The target is a DUF3168 domain-containing protein. Its binding site consists of several loops and a short stretch of helix, and the binder is an antibody Fv.

Target sequence: MVDPNVLADLLLAKLRSLPDIGARVYDGLVPERVPEAGGYIRPYIAFHAGLAADLPGERDLTGLVDVTVADWSPQTTVVGPDARICRIAAQQVTAALTNLPIGGGWLMPDPDAFRVTRPLPDTQATPARAYLPLQWRLITN

Starting Fv: VH: EVQLVESGGGLVQPGKSLKLSCEASGFTFSKYLMHWVRQAPGRGLESVAYIRWDGSESKYADAVKGRFTVSRDNAKNLLFLQMNILKSEDTAMYYCARLELSSSYWGQGTMVTVSS VL: DIQMTQSPSSLPASLGDRVTINCQASQDISKYLNWYQQKPGKAPKLLIYYASVLADGVPSRFSGSGSGRDSSFTISSLESEDIGSYYCQQDLDDFITFGPGTKLEIK

Modelled complex:
Amino acid sequence: MVDPNVLADLLLAKLRSLPDIGARVYDGLVPERVPEAGGYIRPYIAFHAGLAADLPGERDLTGLVDVTVADWSPQTTVVGPDARICRIAAQQVTAALTNLPIGGGWLMPDPDAFRVTRPLPDTQATPARAYLPLQWRLITN
Amino acid sequence: EVQLVESGGGLVQPGKSLKLSCEASGFTFSKYLMHWVRQAPGRGLESVAYIRWDGSESKYADAVKGRFTVSRDNAKNLLFLQMNILKSEDTAMYYCARLELSSSYWGQGTMVTVSS
Amino acid sequence: DIQMTQSPSSLPASLGDRVTINCQASQDISKYLNWYQQKPGKAPKLLIYYASVLADGVPSRFSGSGSGRDSSFTISSLESEDIGSYYCQQDLDDFITFGPGTKLEIK
């Protein structure tokens, strides 16, 4: 069983290996001012590792061992200066993370999460930007 | 729909002043950096100035530093270019523009002619 | 300021020709380079952004490439509606700058 903090570090390292957007991957806390070019923000990822959710274990036939299955569901929110760039960046992240081997399992888009299919404007942010949250699930045997 | 409409151009004598305006609509003006770009007749595009969304920072082409001032009124969705000590070299079509990574929005331009 | 240069300044070409325009920046601008087309009497139109990405509605005969200081723009097979002036433009910096332009004409 892999420590959730180790899983987060591995996923951050993968995201940070991506061309261009990998230079701007933030673990939880996005700076008040993000990098800019040409009067618009550069694309970035807000990463939320979350806590591993323990699933109730089954006891073995003896009842002496509690078998716990850990479950991990991180979020990568992709942010772009507009909806088009945000969508393109989100496709890059999706291609990189779908079926990614990590921590003895692999990542898949979370089938149980409500899927946001198009970028949304960030009404609280200046300069203007759009975001698309992507939810993931670690699949283990 | 994004719209930018310039006004205030005209014929002026060298050494005089002129103030251009650009009215913005169809977007939240206060969230965007804005540009002034000019084009002399038969010549290429030249960036004149920019101003950040909150007015906190502006920069100018060397040819207009000290003579031109860009400003904005976010409450009225207006961008301005105050042009002082005009020279014949300043004769051009002046465009208001919102320039982004994947898109660009331009007004129709307003013509400024500096001639004695 | 980031200075931009373009070559050639004027380009006579025949319909169906492959046309290439080159652009250089005074410093590394990564892929923050755009290509504009301008028809007489009209505002510029964005064709290519981020060095190589086609803007919406732009025909696939247009392409761009490059990174760093050197970029190029290509029309694979020139059509009559492609006549006009072409400008490269950097947007790495808040103060954007344009190349001097290339006038594309039918010979």
């Amino acid at each position: 069983m892999v420590d959730p903090n180790v899983l987060a570090d591995l996923l951050l390292a993968k995201l940070r290996s991506l061309p261009d957007i990998g230079a701007r991957v933030y673990d939880g806390l996005v700076p008040e001012r993000v990098p800019e070019a040409g009067g618009y923000i550069r694309p970035y990822i807000a990463f939320h590792a979350g806590l591993a959710a323990d699933l109730p274990g089954e006891r073995d036939l003896t009842g002496l061992v509690d078998v716990t299955v850990a479950d991990w569901s991180p979020q990568t929110t992709v942010v772009g200066p507009d909806a088009r760039i945000c969508r393109i960046a989100a496709q890059q992240v999706t291609a990189a993370l779908t079926n990614l081997p990590i921590g003895g399992g692999w990542l898949m888009p979370d089938p149980d999460a409500f899927r946001v299919t198009r970028p949304l404007p960030d009404t609280q942010a200046t300069p203007a930007r759009a975001y698309l949250p992507l939810q993931w699930r670690l699949i283990t045997n | 729909e994004v719209q930018l409409v310039e006004s205030g151009g005209g014929l002026v004598q060298p050494g005089k002043s002129l103030k251009l305006s650009c009215e913005a609509s169809g977007f939240t003006f206060s969230k965007y950096l804005m540009h002034w770009v000019r084009q002399a007749p038969g010549r290429g595009l030249e960036s004149v100035a920019y101003i950040r969304w909150d007015g906190s920072e502006s920069k100018y082409a060397d040819a207009v530093k000290g003579r031109f001032t860009v400003s904005r009124d976010n409450a009225k969705n207006l961008l301005f270019l105050q042009m002082n000590i005009l020279k014949s070299e300043d004769t051009a079509m002046y465009y208001c523009a919102r320039l982004e990574l994947s898109s660009s929005y331009w007004g129709q331009g307003t013509m400024v002619t500096v001639s004695s | 300021d980031i200075q931009m240069t373009q070559s050639p300044s004027s380009l006579p070409a025949s319909l169906g020709d492959r046309v290439t325009i080159n652009c250089q920046a005074s410093q590394d601008i990564s892929k923050y380079l755009n290509w504009y087309q301008q028809k007489p009497g009209k505002a510029p139109k964005l064709l290519i952004y981020y060095a190589s990405v086609l803007a919406d509605g732009v025909p696939s005969r247009f392409s761009g490439s490059g990174s760093g200081r050197d970029s190029s723009f290509t029309i694979s097979s020139l059509e009559s509606e492609d006549i006009g002036s072409y400008y490269c433009q950097q947007d790495l910096d808040d103060f954007i700058t344009f190349g001097p332009g290339t006038k594309l004409e039918i010979k």

Antibody residues carry the prefix H: (heavy) or L: (light), target residues carry none, and numbering is sequential along each chain. Every structure and outcome here is computed, not measured.

At the start, heavy-chain loops meet Glu36 and the segment from Asp122 to Ala128. H:Leu101 and L:Asp91 share Tyr40, while L:Tyr49 and L:Asp56 engage Arg84 on the helix. Each round applies its swaps to the running best, initially this design.

Round 1 introduces H:Leu33His/H:Leu101Trp, a large setback for predicted binding. H:Leu33 rests on Gly39, and H:Leu101, in CDR-H3, fits among Tyr40, Pro81 and Ile85. The variant cannot be placed reliably on the target, so its contacts are unknown. Tryptophan may be too bulky here, although the histidine could also be responsible.

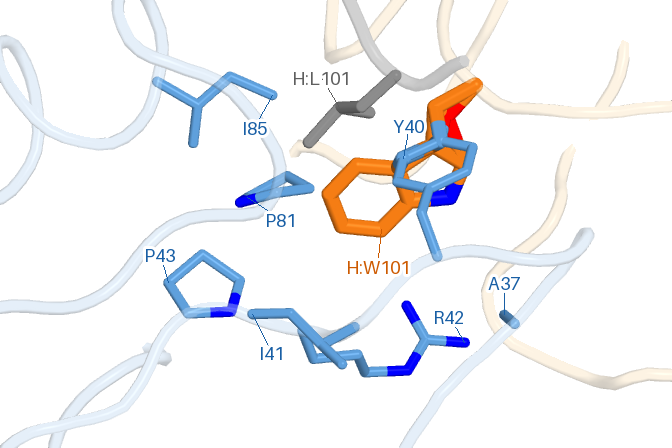
H:Leu101Trp near Tyr40, Pro81 and Ile85, with the old side chain in gray, the new one in orange and target residues in blue. Here and below, any dashes link polar atoms that lie close in one sampled model; some don't hold up in repeat predictions, and the text doesn't count them.

In round 2, the computed effect of H:Glu100Arg/L:Tyr49Trp/L:Leu92Phe on binding is unfavorable. The swaps remove an acid close to Asp82 and enlarge a CDR-L3 residue that only grazes the target. They also replace a framework tyrosine that hydrogen-bonds to Arg84 and lies against Ile85. No dependable complex emerges, and these effects cannot be separated.

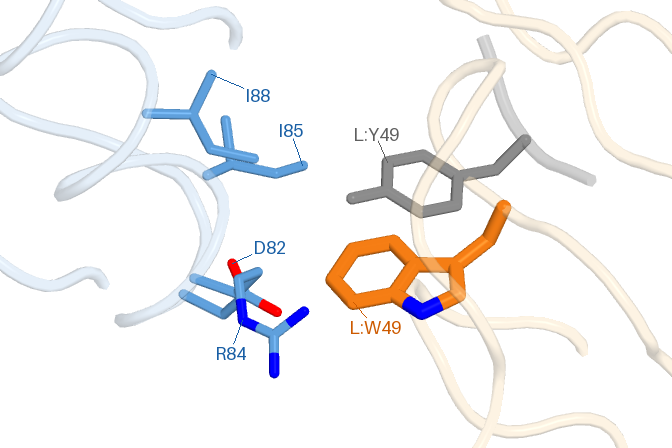
L:Tyr49Trp beside Asp82, Arg84, Ile85 and Ile88.

For round 3, modelling suggests that H:Glu100His greatly enhances recognition of the target. The glutamate holds a negative charge near Asp82, whereas the histidine packs against Tyr40. This lone CDR-H3 swap probably helps by exchanging repulsion for a compact aromatic contact. Arginine also removes the acid, but it lacks a ring and comes with other swaps in round 2. Although H:Trp53 loses Glu36 and H:Leu101 loses Ile85, the variant becomes the running best.

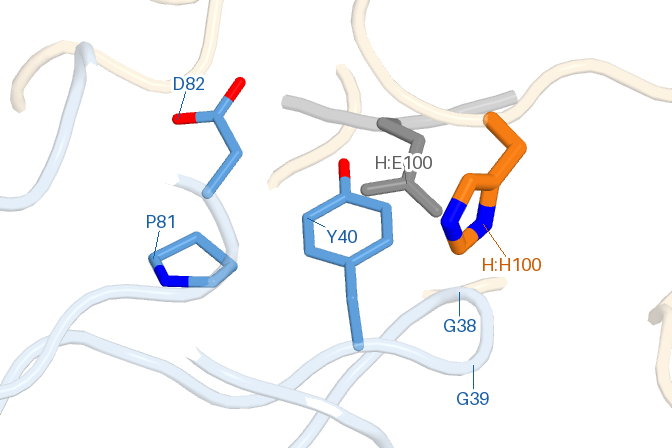
H:Glu100His with Tyr40, Pro81 and Asp82.

Introduced in round 4, H:Lys31Arg/L:Leu92Tyr is an improvement for predicted binding. In the running best, the CDR-H1 lysine no longer has a steady partner, but arginine hydrogen-bonds to the backbone of Thr123 and Ala125. Its branched guanidinium group is well suited to spanning backbone carbonyls. L:Tyr92 keeps the leucine's backbone hydrogen bond to Arg42 and adds packing against that residue. Either swap could supply the gain, and both are carried forward.

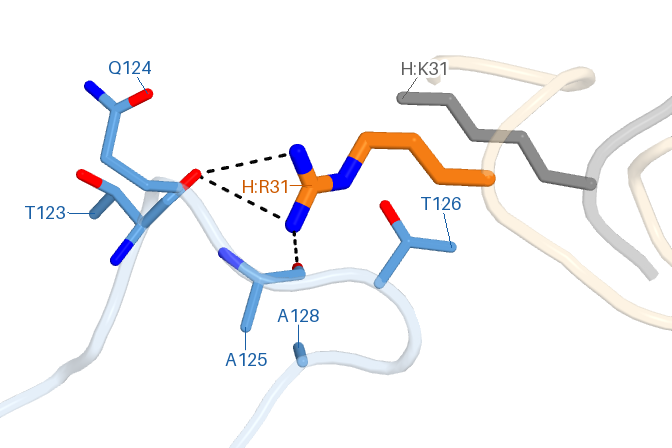
H:Lys31Arg beside Thr123, Ala125 and Ala128.

In round 5, L:Val53Tyr/L:Phe95Leu has an unfavorable effect on modelled binding. In CDR-L2, tyrosine retains the valine's contact with Arg84 and reaches Ile88, while neither residue at L:95 touches the target consistently. Elsewhere, L:Tyr49 loses a hydrogen bond to Asp82, H:Trp53 leaves Gly39, and L:Tyr32 trades Pro43 for Tyr40. These shifts may outweigh the added packing, and the pair is dropped.

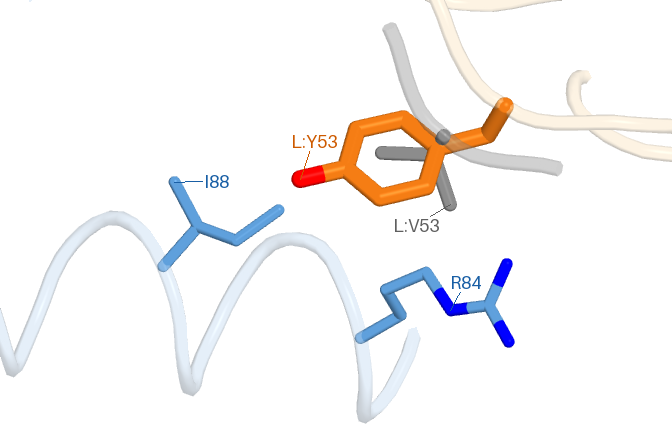
L:Val53Tyr with Arg84 and Ile88.

The model suggests that round 6, H:Leu101Asp/L:Tyr49Trp, severely hinders recognition. The leucine lies against Tyr40, Pro81 and Asp82, and the tyrosine hydrogen-bonds to Asp82 and touches Ile85. The variant has no trustworthy placement. Plausibly, aspartate is repelled by Asp82, while tryptophan cannot stand in for the tyrosine's hydroxyl group.

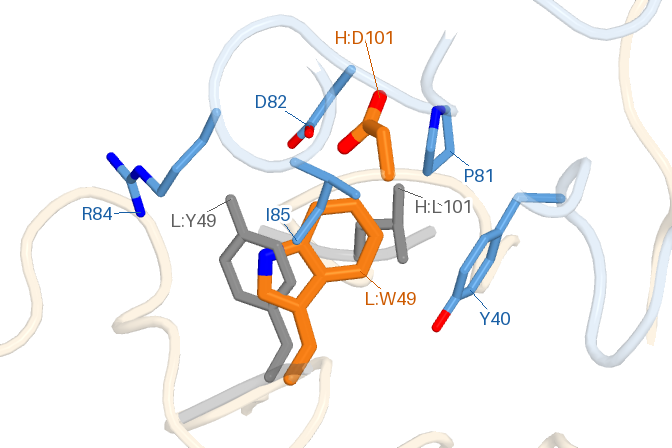
H:Leu101Asp/L:Tyr49Trp among Tyr40, Pro81, Asp82, Arg84 and Ile85.

Introduced in round 7, L:Tyr32Leu/L:Tyr50Phe is a major setback for expected binding. L:Tyr32, in CDR-L1, hydrogen-bonds to Asp20 and Arg24 and leans on Arg42 and Pro43. L:Tyr50, in CDR-L2, covers Ile85 and Ile88. The new contacts cannot be assigned with confidence. Leucine gives up both ring and hydroxyl, making it the likelier cause, but neither swap is tested alone.

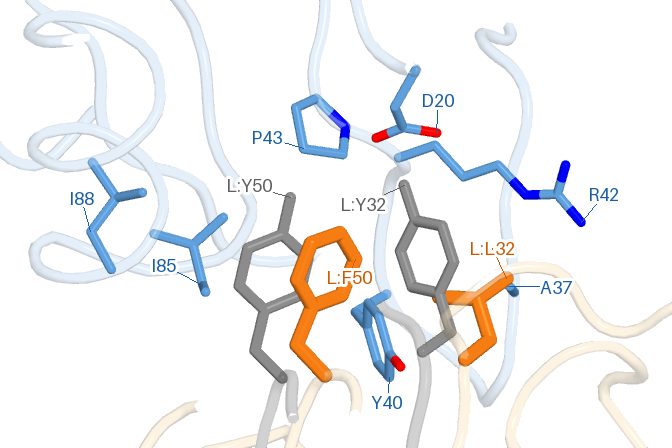
L:Tyr32Leu/L:Tyr50Phe near Asp20, Arg42, Pro43, Ile85 and Ile88.

In round 8, the predicted effect of H:Leu33Gly/L:Ser52Asn/L:Val53Tyr on binding is unfavorable. Glycine gives up the leucine's packing on Gly38 and Gly39, leaving only a glancing contact with the latter. L:Tyr53 touches Ile88 instead of Arg84, and L:52 has no stable partner before or after. H:Arg31 rearranges its hold on its loop, and H:Leu101 slips off Pro81. Lost packing may explain the decline, and the round 4 design remains the running best.

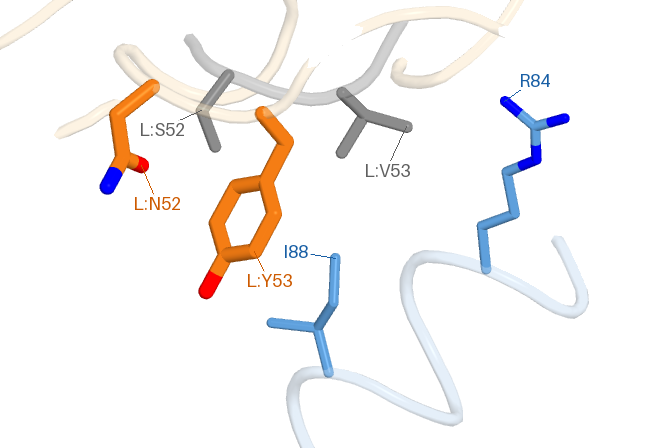
L:Ser52Asn/L:Val53Tyr with Arg84 and Ile88.

For round 9, modelling suggests that H:Leu33Gly/H:Ser104Ala/L:Val53Tyr strongly hinders recognition. The glycine and tyrosine behave as in round 8, and neither serine nor alanine at H:104 in CDR-H3 engages the target steadily. L:Tyr49 loses its hold on Asp82, while H:Tyr50 gains Gly39. The contacts do not readily explain so large a decline.

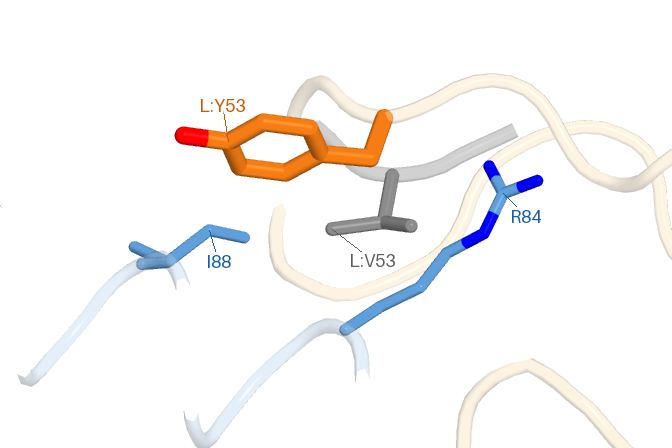
L:Val53Tyr alongside Arg84 and Ile88.

Introduced in round 10, H:Leu33Gly/H:Leu101Ala/L:Val53Tyr is an improvement for predicted binding. Again glycine merely brushes Gly39 and tyrosine reaches Ile88. Despite its size, alanine keeps the leucine's contacts with Tyr40, Pro81 and Asp82. H:Arg31 gains hydrogen bonds to the backbone of Asp122 and Ala128 while losing that to Thr123.

Comparison with rounds 8 and 9 points toward the alanine, which may let CDR-H3 settle more comfortably. Each of those rounds has its own third swap, however, so the alanine's effect is not isolated. All three swaps join the running best.

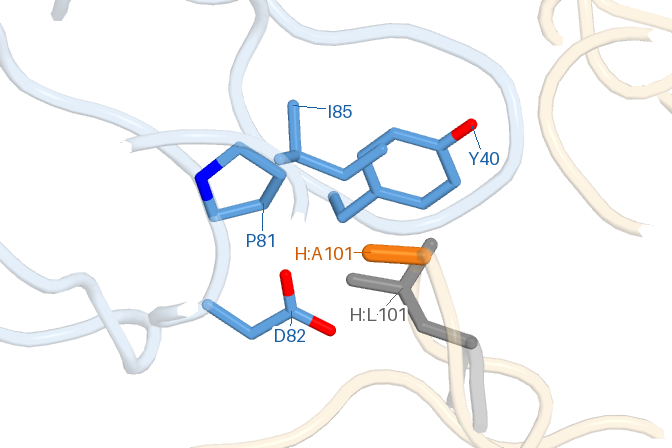
H:Leu101Ala among Tyr40, Pro81, Asp82 and Ile85.

In round 11, the computed effect of L:Tyr32Ser/L:Asp91Arg on binding is highly unfavorable. Serine loses the tyrosine's hydrogen bond to Asp20 and its packing against Arg42. In CDR-L3, L:Asp91 hydrogen-bonds to Tyr40 and, through its backbone, to Arg42. Arginine still touches Tyr40 but bonds to the Gly38 backbone instead. New hydrogen bonds from the heavy chain apparently fail to compensate.

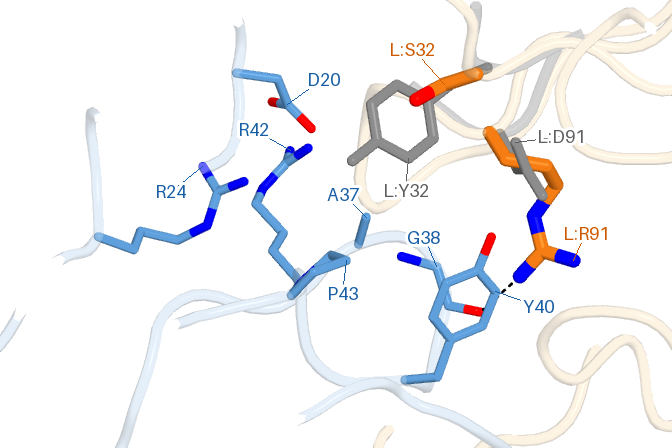
L:Tyr32Ser/L:Asp91Arg near Asp20, Gly38, Tyr40 and Arg42.

The model suggests that round 12, L:Asp91Tyr/L:Asp94Ser, hinders recognition. Tyrosine lies against Ala37 and Tyr40 and makes a backbone-to-backbone hydrogen bond with Gly38, but the aspartate's bonds to Tyr40 and Arg42 disappear. Position L:94 only skims the target with either residue. Together with round 11, this suggests that packing at L:91 is a poor substitute for those polar contacts.

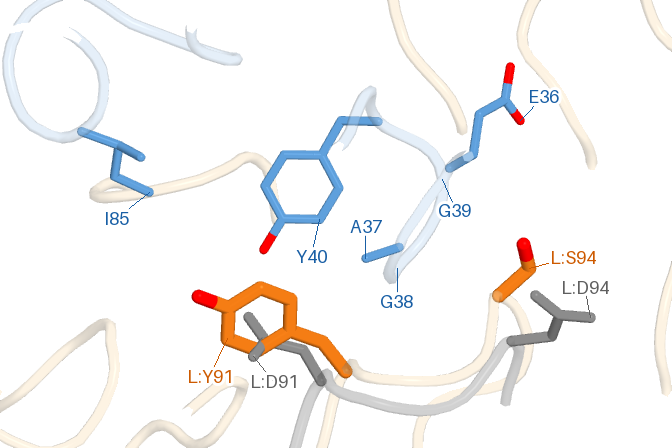
L:Asp91Tyr/L:Asp94Ser beside the loop from Glu36 to Tyr40.

Introduced in round 13, H:Arg31Met/H:Arg52Tyr/L:Asp91Leu is a large setback for modelled binding. Methionine preserves contact with Thr123 and Ala128, but its side chain cannot donate hydrogen bonds to the backbone of Asp122 and Ala125. In CDR-H2, tyrosine replaces a like-charge approach to Arg33 with a hydrogen bond, yet forfeits the salt bridge to Glu36. L:Leu91 hardly reaches Tyr40. With polar contacts lost at every swapped position, the blame cannot be apportioned.

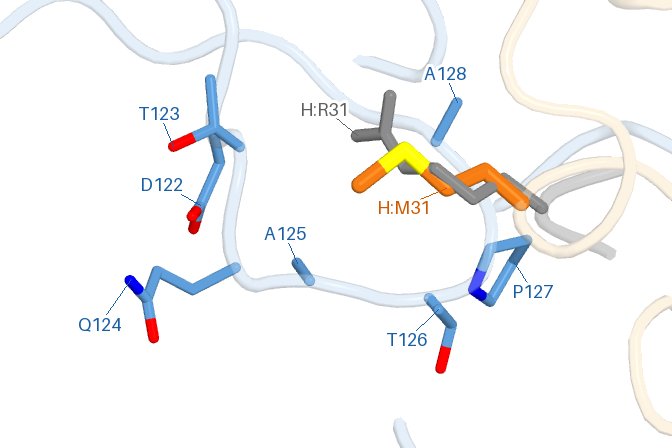
H:Arg31Met beside the loop from Asp122 to Ala128.

In round 14, H:Tyr50Gln/H:Ser102Tyr has a strongly unfavorable effect on predicted binding. In CDR-H2, glutamine only brushes Gly39, where the tyrosine packs. In CDR-H3, H:Ser102 hydrogen-bonds to Asp82 through both backbone and side chain. Tyrosine adds packing there but keeps only the backbone bond, probably because its hydroxyl sits too far out. L:Tyr32 and L:Asp91 also lose contacts with Arg42.

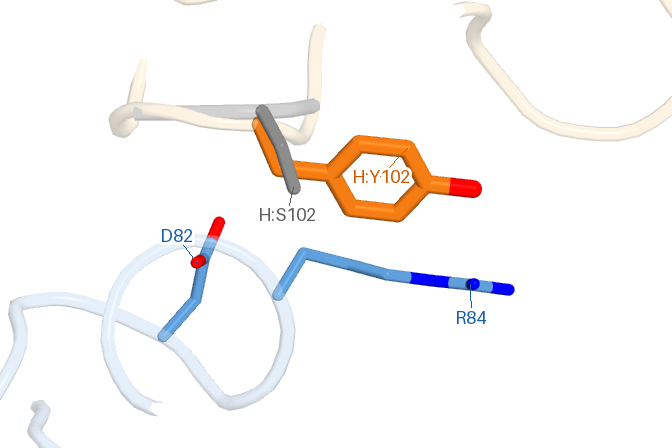
H:Ser102Tyr with Asp82 and Arg84.

The best design overall is that of round 10, which is predicted to bind far better than the start and has a confidently modelled interface. It carries H:Lys31Arg/H:Leu33Gly/H:Glu100His/H:Leu101Ala/L:Val53Tyr/L:Leu92Tyr.

Final Fv: VH: EVQLVESGGGLVQPGKSLKLSCEASGFTFSRYGMHWVRQAPGRGLESVAYIRWDGSESKYADAVKGRFTVSRDNAKNLLFLQMNILKSEDTAMYYCARLHASSSYWGQGTMVTVSS VL: DIQMTQSPSSLPASLGDRVTINCQASQDISKYLNWYQQKPGKAPKLLIYYASYLADGVPSRFSGSGSGRDSSFTISSLESEDIGSYYCQQDYDDFITFGPGTKLEIK

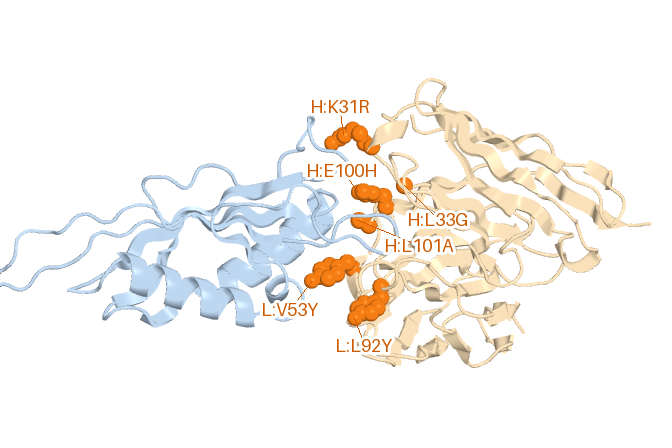
The whole final complex, with the target in pale blue, the binder in pale orange and side chains that differ from the start as orange spheres.

Against this target, the predictions favor a compact CDR-H3 without acidic side chains facing Tyr40, Pro81 and Asp82. Histidine at H:100 has the clearest support, accompanied by a small nonpolar residue at H:101 and a short hydrogen-bond donor at H:102. Around this center, they favor arginine at H:31 for the backbone of Asp122 and Ala125, arginine at H:52 for Glu36, and aspartate at L:91 for Tyr40. Tyrosines serve at L:32 and L:92 near Arg42, and at L:49 and L:50 along the helix. The final model also pairs H:Glu57 with Arg33 and L:Asp56 with Arg84, though neither position is varied.

The changes to avoid, inferred mostly from combined swaps, are an acid near Asp82, tryptophan at H:101 or L:49, and loss of the hydrogen bonds made by L:Tyr32, L:Asp91 and H:Ser102. Glycine at H:33 and tyrosine at L:53 are favored only in the company of alanine at H:101, so the three are best treated as a set.